# Designing a minibinder against a Spy/CpxP family chaperone

The surface covered by the binder was largely helical, a patch of leucine, methionine and phenylalanine side chains bordered by charged residues, many of them lysine or arginine. It belonged to a Spy/CpxP family protein refolding chaperone from Prosthecochloris.

Target sequence: MMNTRNSRLTGLLLFGWMMLLPLTMLHAGAGSGPAERGAGGPDAGTRMSRVDAREMFDNLDLSTDQVRKLKTHKMNNRRTIIRLRTELDLLKADMFEAALAGEPDMKQIEGISRQIGDVQARMTLERMKSLIYLRSILTDEQKKVMDSHHLMFSTIDGRGRK

Starting minibinder, 68 residues: SSFARILFRLNFTDFDDYGAARAFVDEVAANADRLGLSRREIDLLYIIAWVVYDNPNGDADDAELLRR

Backbone model:
Amino acid sequence: MMNTRNSRLTGLLLFGWMMLLPLTMLHAGAGSGPAERGAGGPDAGTRMSRVDAREMFDNLDLSTDQVRKLKTHKMNNRRTIIRLRTELDLLKADMFEAALAGEPDMKQIEGISRQIGDVQARMTLERMKSLIYLRSILTDEQKKVMDSHHLMFSTIDGRGRK
Amino acid sequence: SSFARILFRLNFTDFDDYGAARAFVDEVAANADRLGLSRREIDLLYIIAWVVYDNPNGDADDAELLRR
């Protein structure tokens, strides 16, 4: 088995993401929301539009302490993400100006492009740190409920293809 | 699995904020049966979106999380 968790694995995950596009392109299949929008679904404004954060946490049996840890993490991370997004927006404005100059300087443009990529990489890292933190505060029982119930195992092996 | 693929999309799409990420999860939830997703998986996606993405306008949902 391949042990390369590096660039090759990243490439495979991106291809997997592209394969998901057809599923999430339910809005692309004959337009977004075919007749479901107006015709047969549960009423408009169904349960999905009513989900709030309290319901999410109650369904997973998160303790008050777990919720407070997540809120503290989110508050601590919020300023970092706002700063990175602001820096990204400023770099995009710099790129637009540099690219539309009367005589664009390609070294300047290349430098801005690298800075944009660096900021985007930092934002991705912060999102992954948050996901890892969330998982780290869950009890083993909470993790098992999520992992077991979804489950490669509960799809019943592929030969049966339910 | 469908959940793993949706989880990657939630985290690797550069949504602007929690509201945009939440809208994506709302679409997933509306199609949960087609996607083979359980209720708990949907709830987890909502929590991940809330934890991972910035909420720049002080969402009322944050206030609701503290209310009992």

Nothing was measured experimentally; all structures and binding effects were computational predictions.

At the start, the binder's third helix laid Ile47, Ile48, Trp50, Val51 and Val52 against the target, with helices 1 and 4 adding contacts. Two loop residues, Asp14 and Asp54, formed salt bridges with target Arg127 and Arg78, respectively. Each variant was made from the best design so far, the incumbent, and compared with it.

Variant 1. Glu41 to Gln and Ile47 to Glu, both in helix 3, were predicted to diminish binding sharply. Glu41 had no consistent partner, whereas Ile47 had nestled among target Met56, Phe57, Leu60 and Leu134. The variant could not be placed reliably on the target. Burying a carboxylate among hydrocarbons was the likely problem, although the substitutions were not separated.

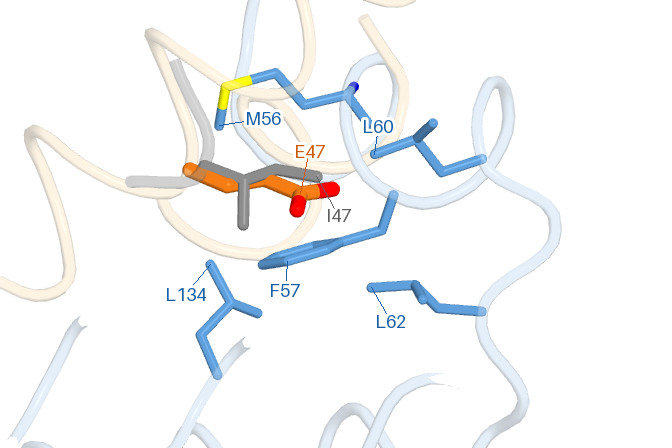
Ile47 to Glu is overlaid on the earlier pose near target Met56, Phe57, Leu60 and Leu134, with the old side chain gray, the new orange and target residues blue. Each close-up shows one of several predicted models, with close polar atoms joined by dashes; the discussion ignores those that don't recur across predictions.

Variant 2. With Phe8 to His in helix 1 and Ile48 to Tyr in helix 3, predicted affinity fell. Phe8 had made no lasting contact, while Ile48 had rested on target Leu131. No dependable pose emerged, so a poor fit of the larger, more polar tyrosine was only a plausible explanation.

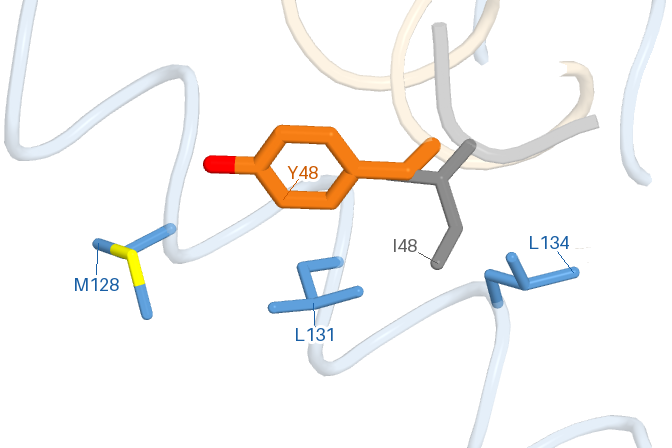
Ile48 to Tyr is superimposed on the earlier pose beside target Met128, Leu131 and Leu134.

Variant 3. Glu41 to Ser with Val52 to Asp, both in helix 3, was far inferior by the score. Of the two, only Val52 had engaged the target, at Arg127, Ser130 and Leu131, and the new binding mode was uncertain. Even with an arginine nearby, stripping water from an aspartate here was probably too costly.

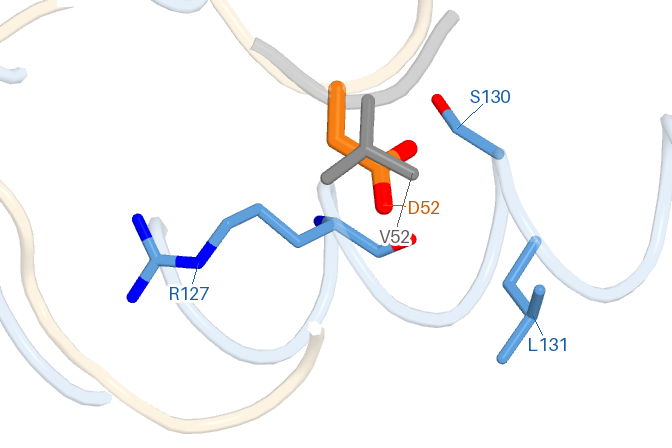
Val52 to Asp is laid onto the earlier pose by target Arg127, Ser130 and Leu131.

Variant 4. Phe24 to Leu, in helix 2, left predicted affinity about level. Neither side chain held a steady target contact. As the pose shifted, binder Asp14 gained a salt bridge to target Arg85 and binder Val52 slipped off target Leu131, changes that may have offset each other.

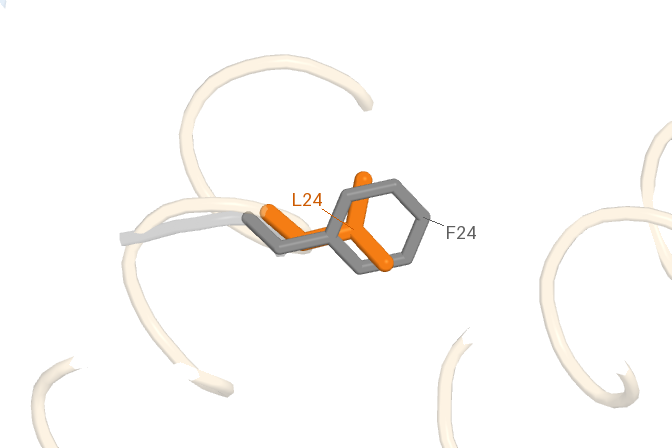
Phe24 to Leu is shown with the old binder laid onto the new pose and no target residue close enough to draw.

Variant 5. Asp14 to Asn, in the loop after helix 1, made little difference to the score. The neutral amide gave up the salt bridge and merely grazed target Gln120 and Arg127. In possible compensation, the binder shifted, its Ala4 meeting target Leu151 and its Phe15 forming a backbone hydrogen bond with Arg127.

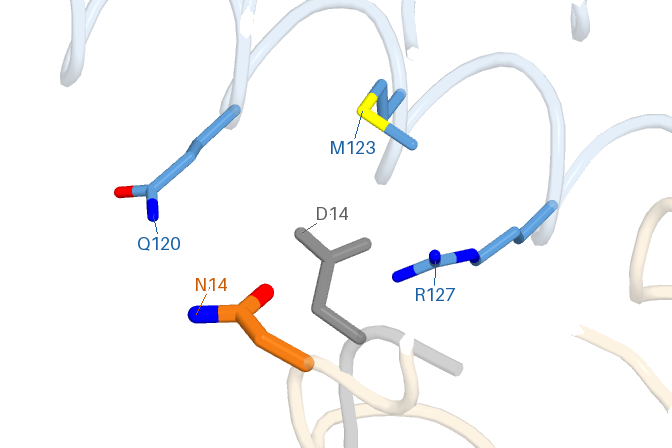
Asp14 to Asn appears beside target Gln120, Met123 and Arg127.

Variant 6. Asp26 to Ser in helix 2 and Leu44 to Asn in helix 3 roughly tied with the incumbent. Position 26 stayed out of the interface. Leu44 had leaned on target Met146; in a different pose, Asn44 lay against target Leu60 and Leu62 and hydrogen-bonded to the Leu60 backbone. Finding a partner for the amide may have made it tolerable.

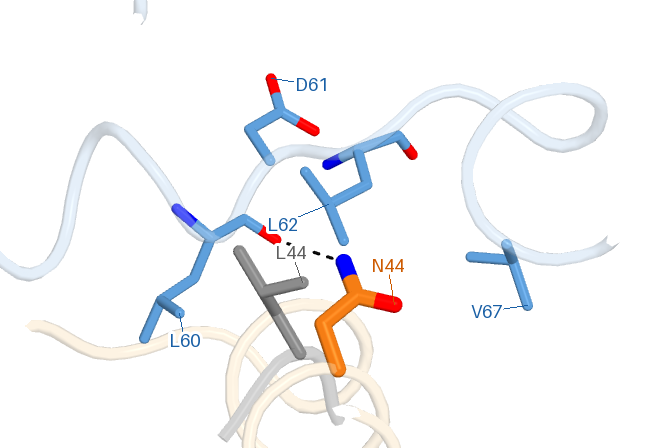
Leu44 to Asn is shown near target Leu60, Asp61 and Leu62, with the old binder laid onto the new pose.

Variant 7. Leu37 to Tyr, in the loop before helix 3, and Ile47 to Phe were together predicted to diminish binding. Leu37 had lacked a stable partner, and the variant's placement was unreliable. Phenylalanine kept position 47 hydrophobic, but its broad ring may have been the wrong shape for the space among target Met56, Phe57, Leu60 and Leu134. The starting design remained the incumbent.

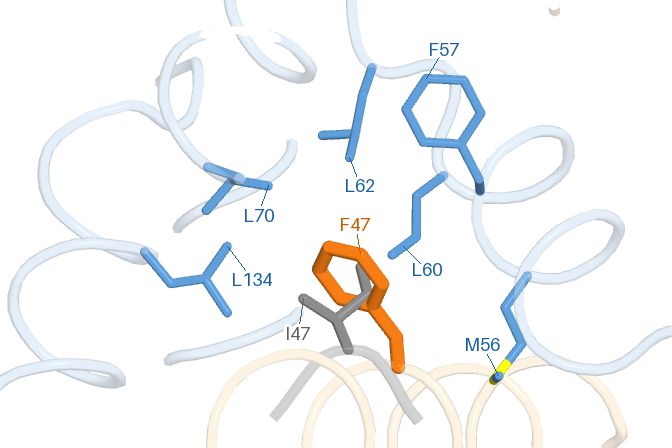
Ile47 to Phe is drawn among target Met56, Phe57, Leu60 and Leu134.

Variant 8. Asn11 to Leu, in helix 1, was predicted to boost binding and was carried forward. Leucine kept the backbone hydrogen bond to target Arg127 and added packing against target Met128 and Leu131. Covering these nonpolar side chains apparently outweighed the loss, as the pose shifted, of the salt bridge between binder Arg39 and target Glu55.

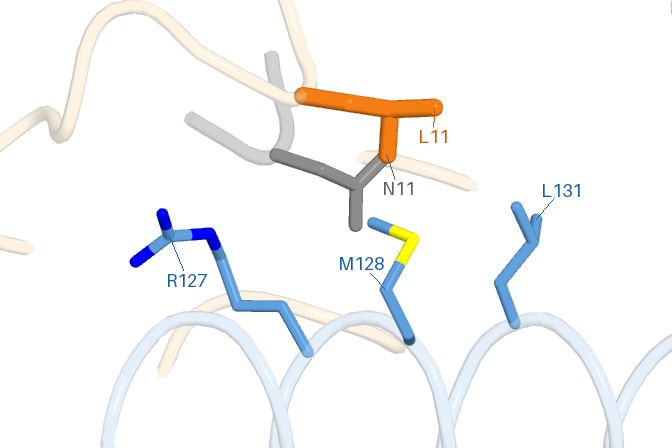
Asn11 to Leu is seen with target Arg127, Met128 and Leu131.

Variant 9. Arg39 to Ile and Asp43 to Asn, early in helix 3, scored much like the new incumbent and were not kept. Position 39 only brushed target Asn59 in either form. Asp43 had touched target Met56, Asn59 and Leu60 and hydrogen-bonded to Asn59, whereas Asn43 retained just Met56. Binder Asp16 also lost a backbone hydrogen bond to target Arg85. The contacts did not explain why these losses cost so little.

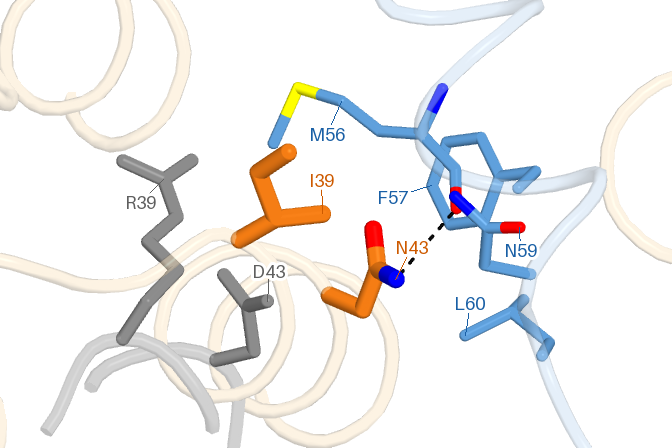
Arg39 to Ile and Asp43 to Asn appear with target Met56, Phe57, Asn59 and Leu60.

Variant 10. After Phe3 to Tyr, in helix 1, predicted affinity was essentially unchanged. The ring traded target Leu151 for neighboring His150, and the added hydroxyl brought no evident advantage.

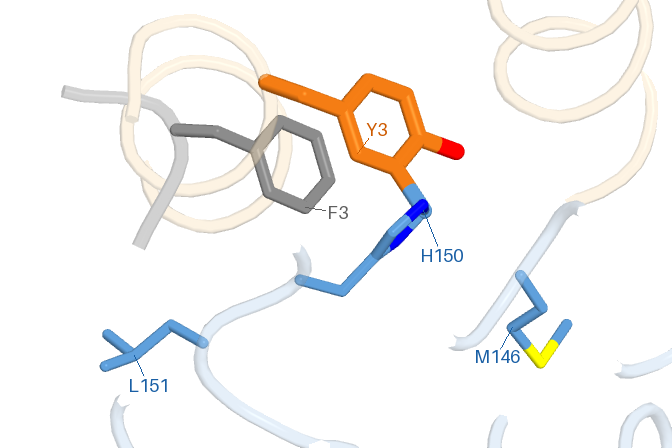
Phe3 to Tyr is shown near target Met146, His150 and Leu151.

Variant 11. Val51 to Ser, in helix 3, was comparable to the incumbent by the score. Valine had sat against target Leu70, Ser130 and Leu134, which the smaller serine scarcely reached. The shifted pose gave binder Asp14 a hydrogen bond to target Gln120, perhaps making up for the looser packing.

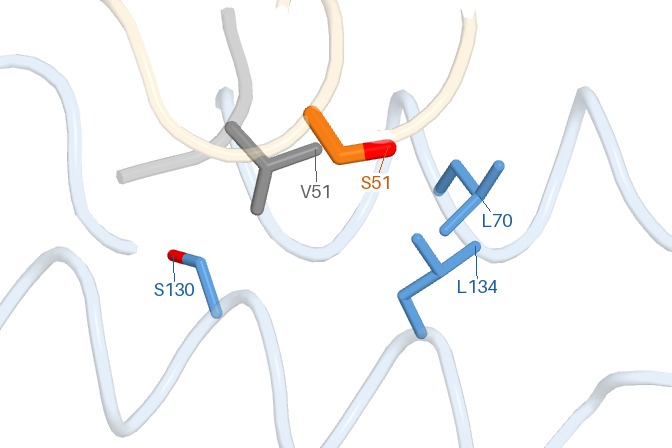
Val51 to Ser is drawn with target Leu70, Ser130 and Leu134.

Variant 12. With Leu7 to Met in helix 1 and Leu44 to Met in helix 3, predicted affinity rose greatly, and both entered the incumbent. Position 7 left target Phe153 and only skimmed Met146 and Leu151. Met44, however, reached target Leu60, Leu138 and Val145 as well as leucine's old partner, Met146. The pose adjusted, bringing binder Phe3, Arg40 and Ile47 against target Met146, Leu60 and Leu62, respectively. A long, flexible side chain filling a hydrophobic pocket at 44 was an attractive explanation, but this pair could not apportion the credit.

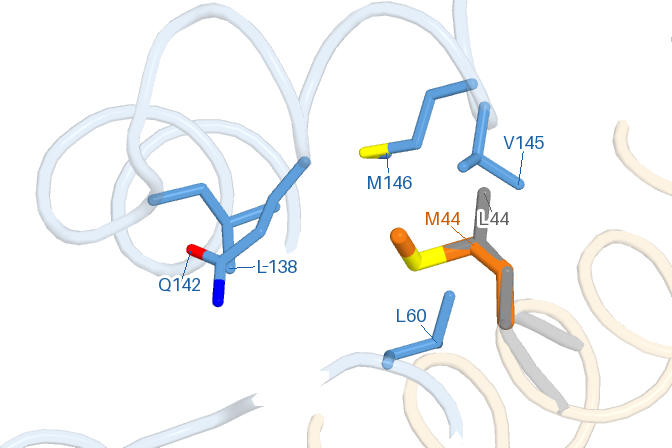
Leu44 to Met is shown among target Leu60, Leu138, Val145 and Met146, with the old binder laid onto the new pose.

Variant 13. Met44 to Ala proved inferior by the score. In a shifted pose, the lone methyl group hardly reached target Leu60 and Val145 and lost Leu138 and Met146 altogether. This single substitution supported the idea that methionine's reach contributed, and Met44 stayed.

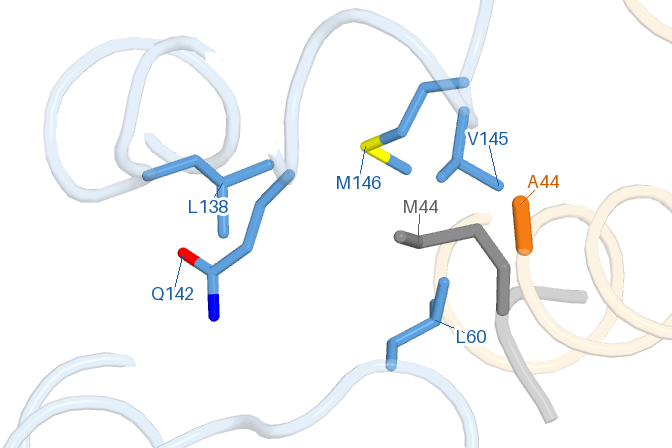
Met44 to Ala is seen with target Leu60, Leu138, Val145 and Met146.

Variant 14. Phe24 to Leu in helix 2, now paired with Asp43 to Ser in helix 3, was superior by the score, and both were kept. Position 24 gave up a contact it had acquired with target Leu26. Ser43 preserved the hydrogen bond to target Asn59 and the packing with Met56 and Leu60. Elsewhere, binder Ser1 gained a hydrogen bond to target His149, while binder Arg40 left target Val145. A small, uncharged hydroxyl may have suited these nonpolar neighbors better than a carboxylate. Phe24 to Leu had been neutral alone, but in an earlier design, so its share remained open.

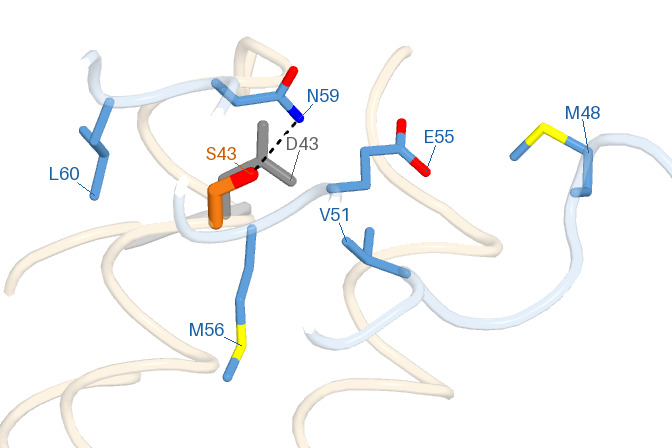
Asp43 to Ser appears near target Glu55, Met56, Asn59 and Leu60.

Variant 15. Ala29 to Phe in helix 2 and Leu65 to Ile in helix 4 had no clear effect on predicted binding. Both positions had made only glancing contacts. Phe29 now lay on target Met48 and Val51, while Ile65 met target Ala53, Phe57 and Lys71, with a backbone hydrogen bond to the lysine. Why this extra contact brought no gain was unclear.

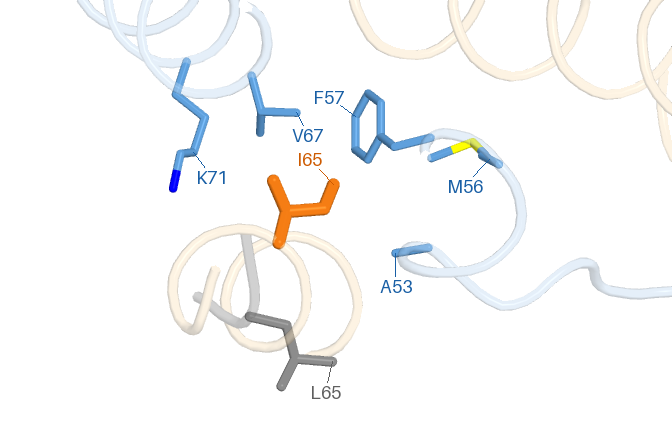
Leu65 to Ile is drawn beside target Ala53, Phe57 and Lys71.

Variant 16. Tyr53 to Glu, in the loop after helix 3, and Glu64 to Ala, in helix 4, were predicted to diminish binding. Tyr53 had rested against target Arg127 and made a backbone hydrogen bond to target Lys74; glutamate kept only a faint touch on Lys74. Position 64, previously unengaged, just grazed target Arg54. The binder shifted, its Arg40 regaining target Val145 but its Asp54 losing the salt bridge to target Arg78. The aromatic ring may therefore have helped position the loop.

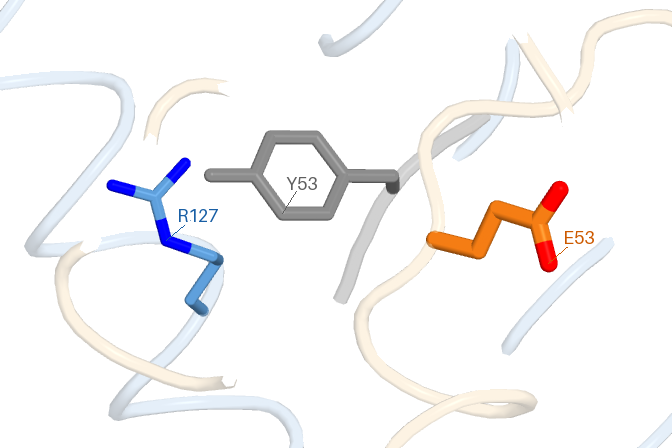
Tyr53 to Glu is shown with target Arg127.

Variant 17. With Val51 to Asn in helix 3 and Asp54 to Ser in the following loop, predicted affinity fell steeply. Val51 had contacted target Ser130, while Asp54 had paired with target Arg78 and lain against Ile81. No trustworthy pose was found. Since serine had been tolerated at 51, suspicion fell on the lost charge at 54, though the bulkier asparagine could also have been responsible.

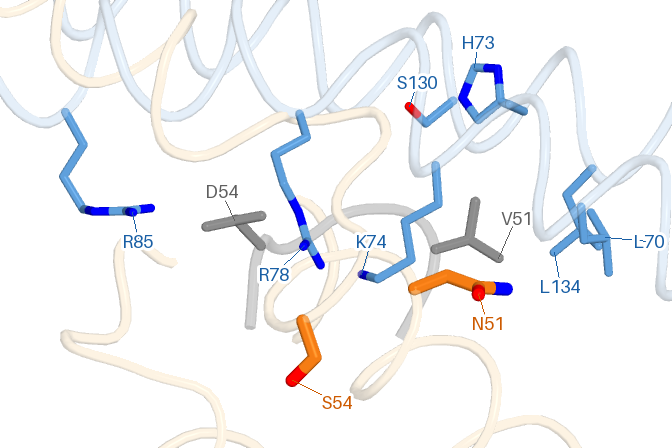
Val51 to Asn and Asp54 to Ser are overlaid on the earlier pose near target Leu70, Lys74, Arg78 and Ser130.

Variant 18. Ala4 to Leu in helix 1 and Ala30 to Arg in helix 2 left the score about where it was. Leu4 turned a light touch on target His149 into firmer packing, whereas Arg30 lost alanine's marginal contact with target Met48. Binder Arg40 and Glu41 also settled against target Val145, without evident benefit.

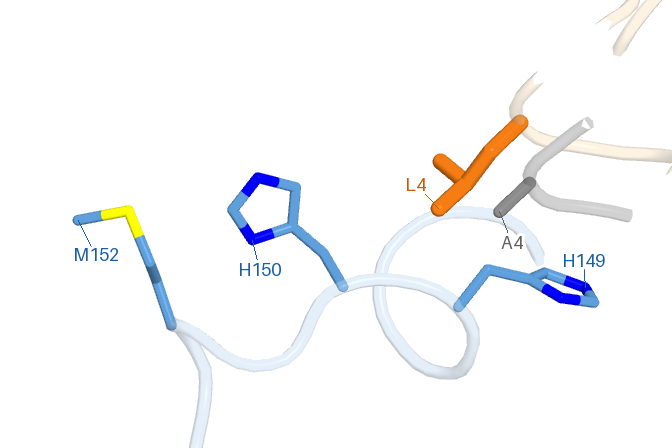
Ala4 to Leu appears beside target His149, His150 and Met152.

The best design overall was variant 14, carrying Leu7 to Met, Asn11 to Leu, Phe24 to Leu, Asp43 to Ser and Leu44 to Met. It was far superior to the start by the score, and its interface was predicted with confidence.

Final sequence: SSFARIMFRLLFTDFDDYGAARALVDEVAANADRLGLSRREISMLYIIAWVVYDNPNGDADDAELLRR

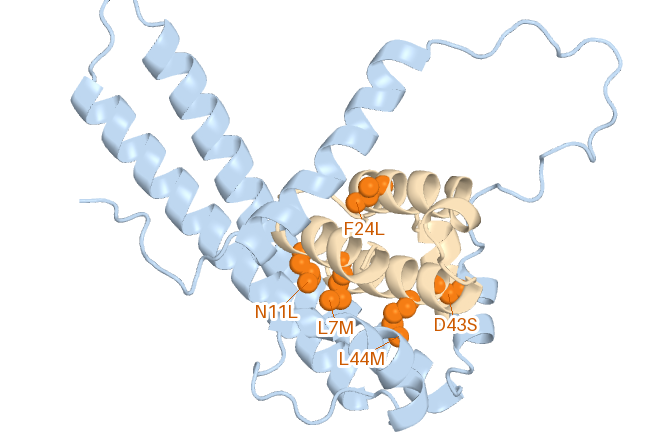
The final complex is shown with the target pale blue, the binder pale orange and side chains that differ from the start as orange spheres.

The predictions favored a binder built around a hydrophobic face on helix 3: isoleucine at 47 against target Met56, Phe57, Leu60 and Leu134, aliphatic residues at 48 and 52 against target Leu131, and a long methionine at 44 reaching target Leu138 and Val145. Binder Trp50 also packed broadly but was never varied. In helix 1, leucine at 11 extended the nonpolar coverage to target Met128.

Around that core, on the less certain evidence of paired substitutions, they favored a small, neutral hydrogen-bonding residue at 43, an aromatic ring at 53 and an aspartate at 54 facing target Arg78. The charges at binder positions 14 and 39 appeared dispensable, position 51 tolerated serine, and added bulk at 4 or 29 offered no clear gain. The changes to avoid, again judged from pairs, were acidic residues at 47, 52 or 53, large rings at 47 or 48, and removing the charge at 54 while placing asparagine at 51.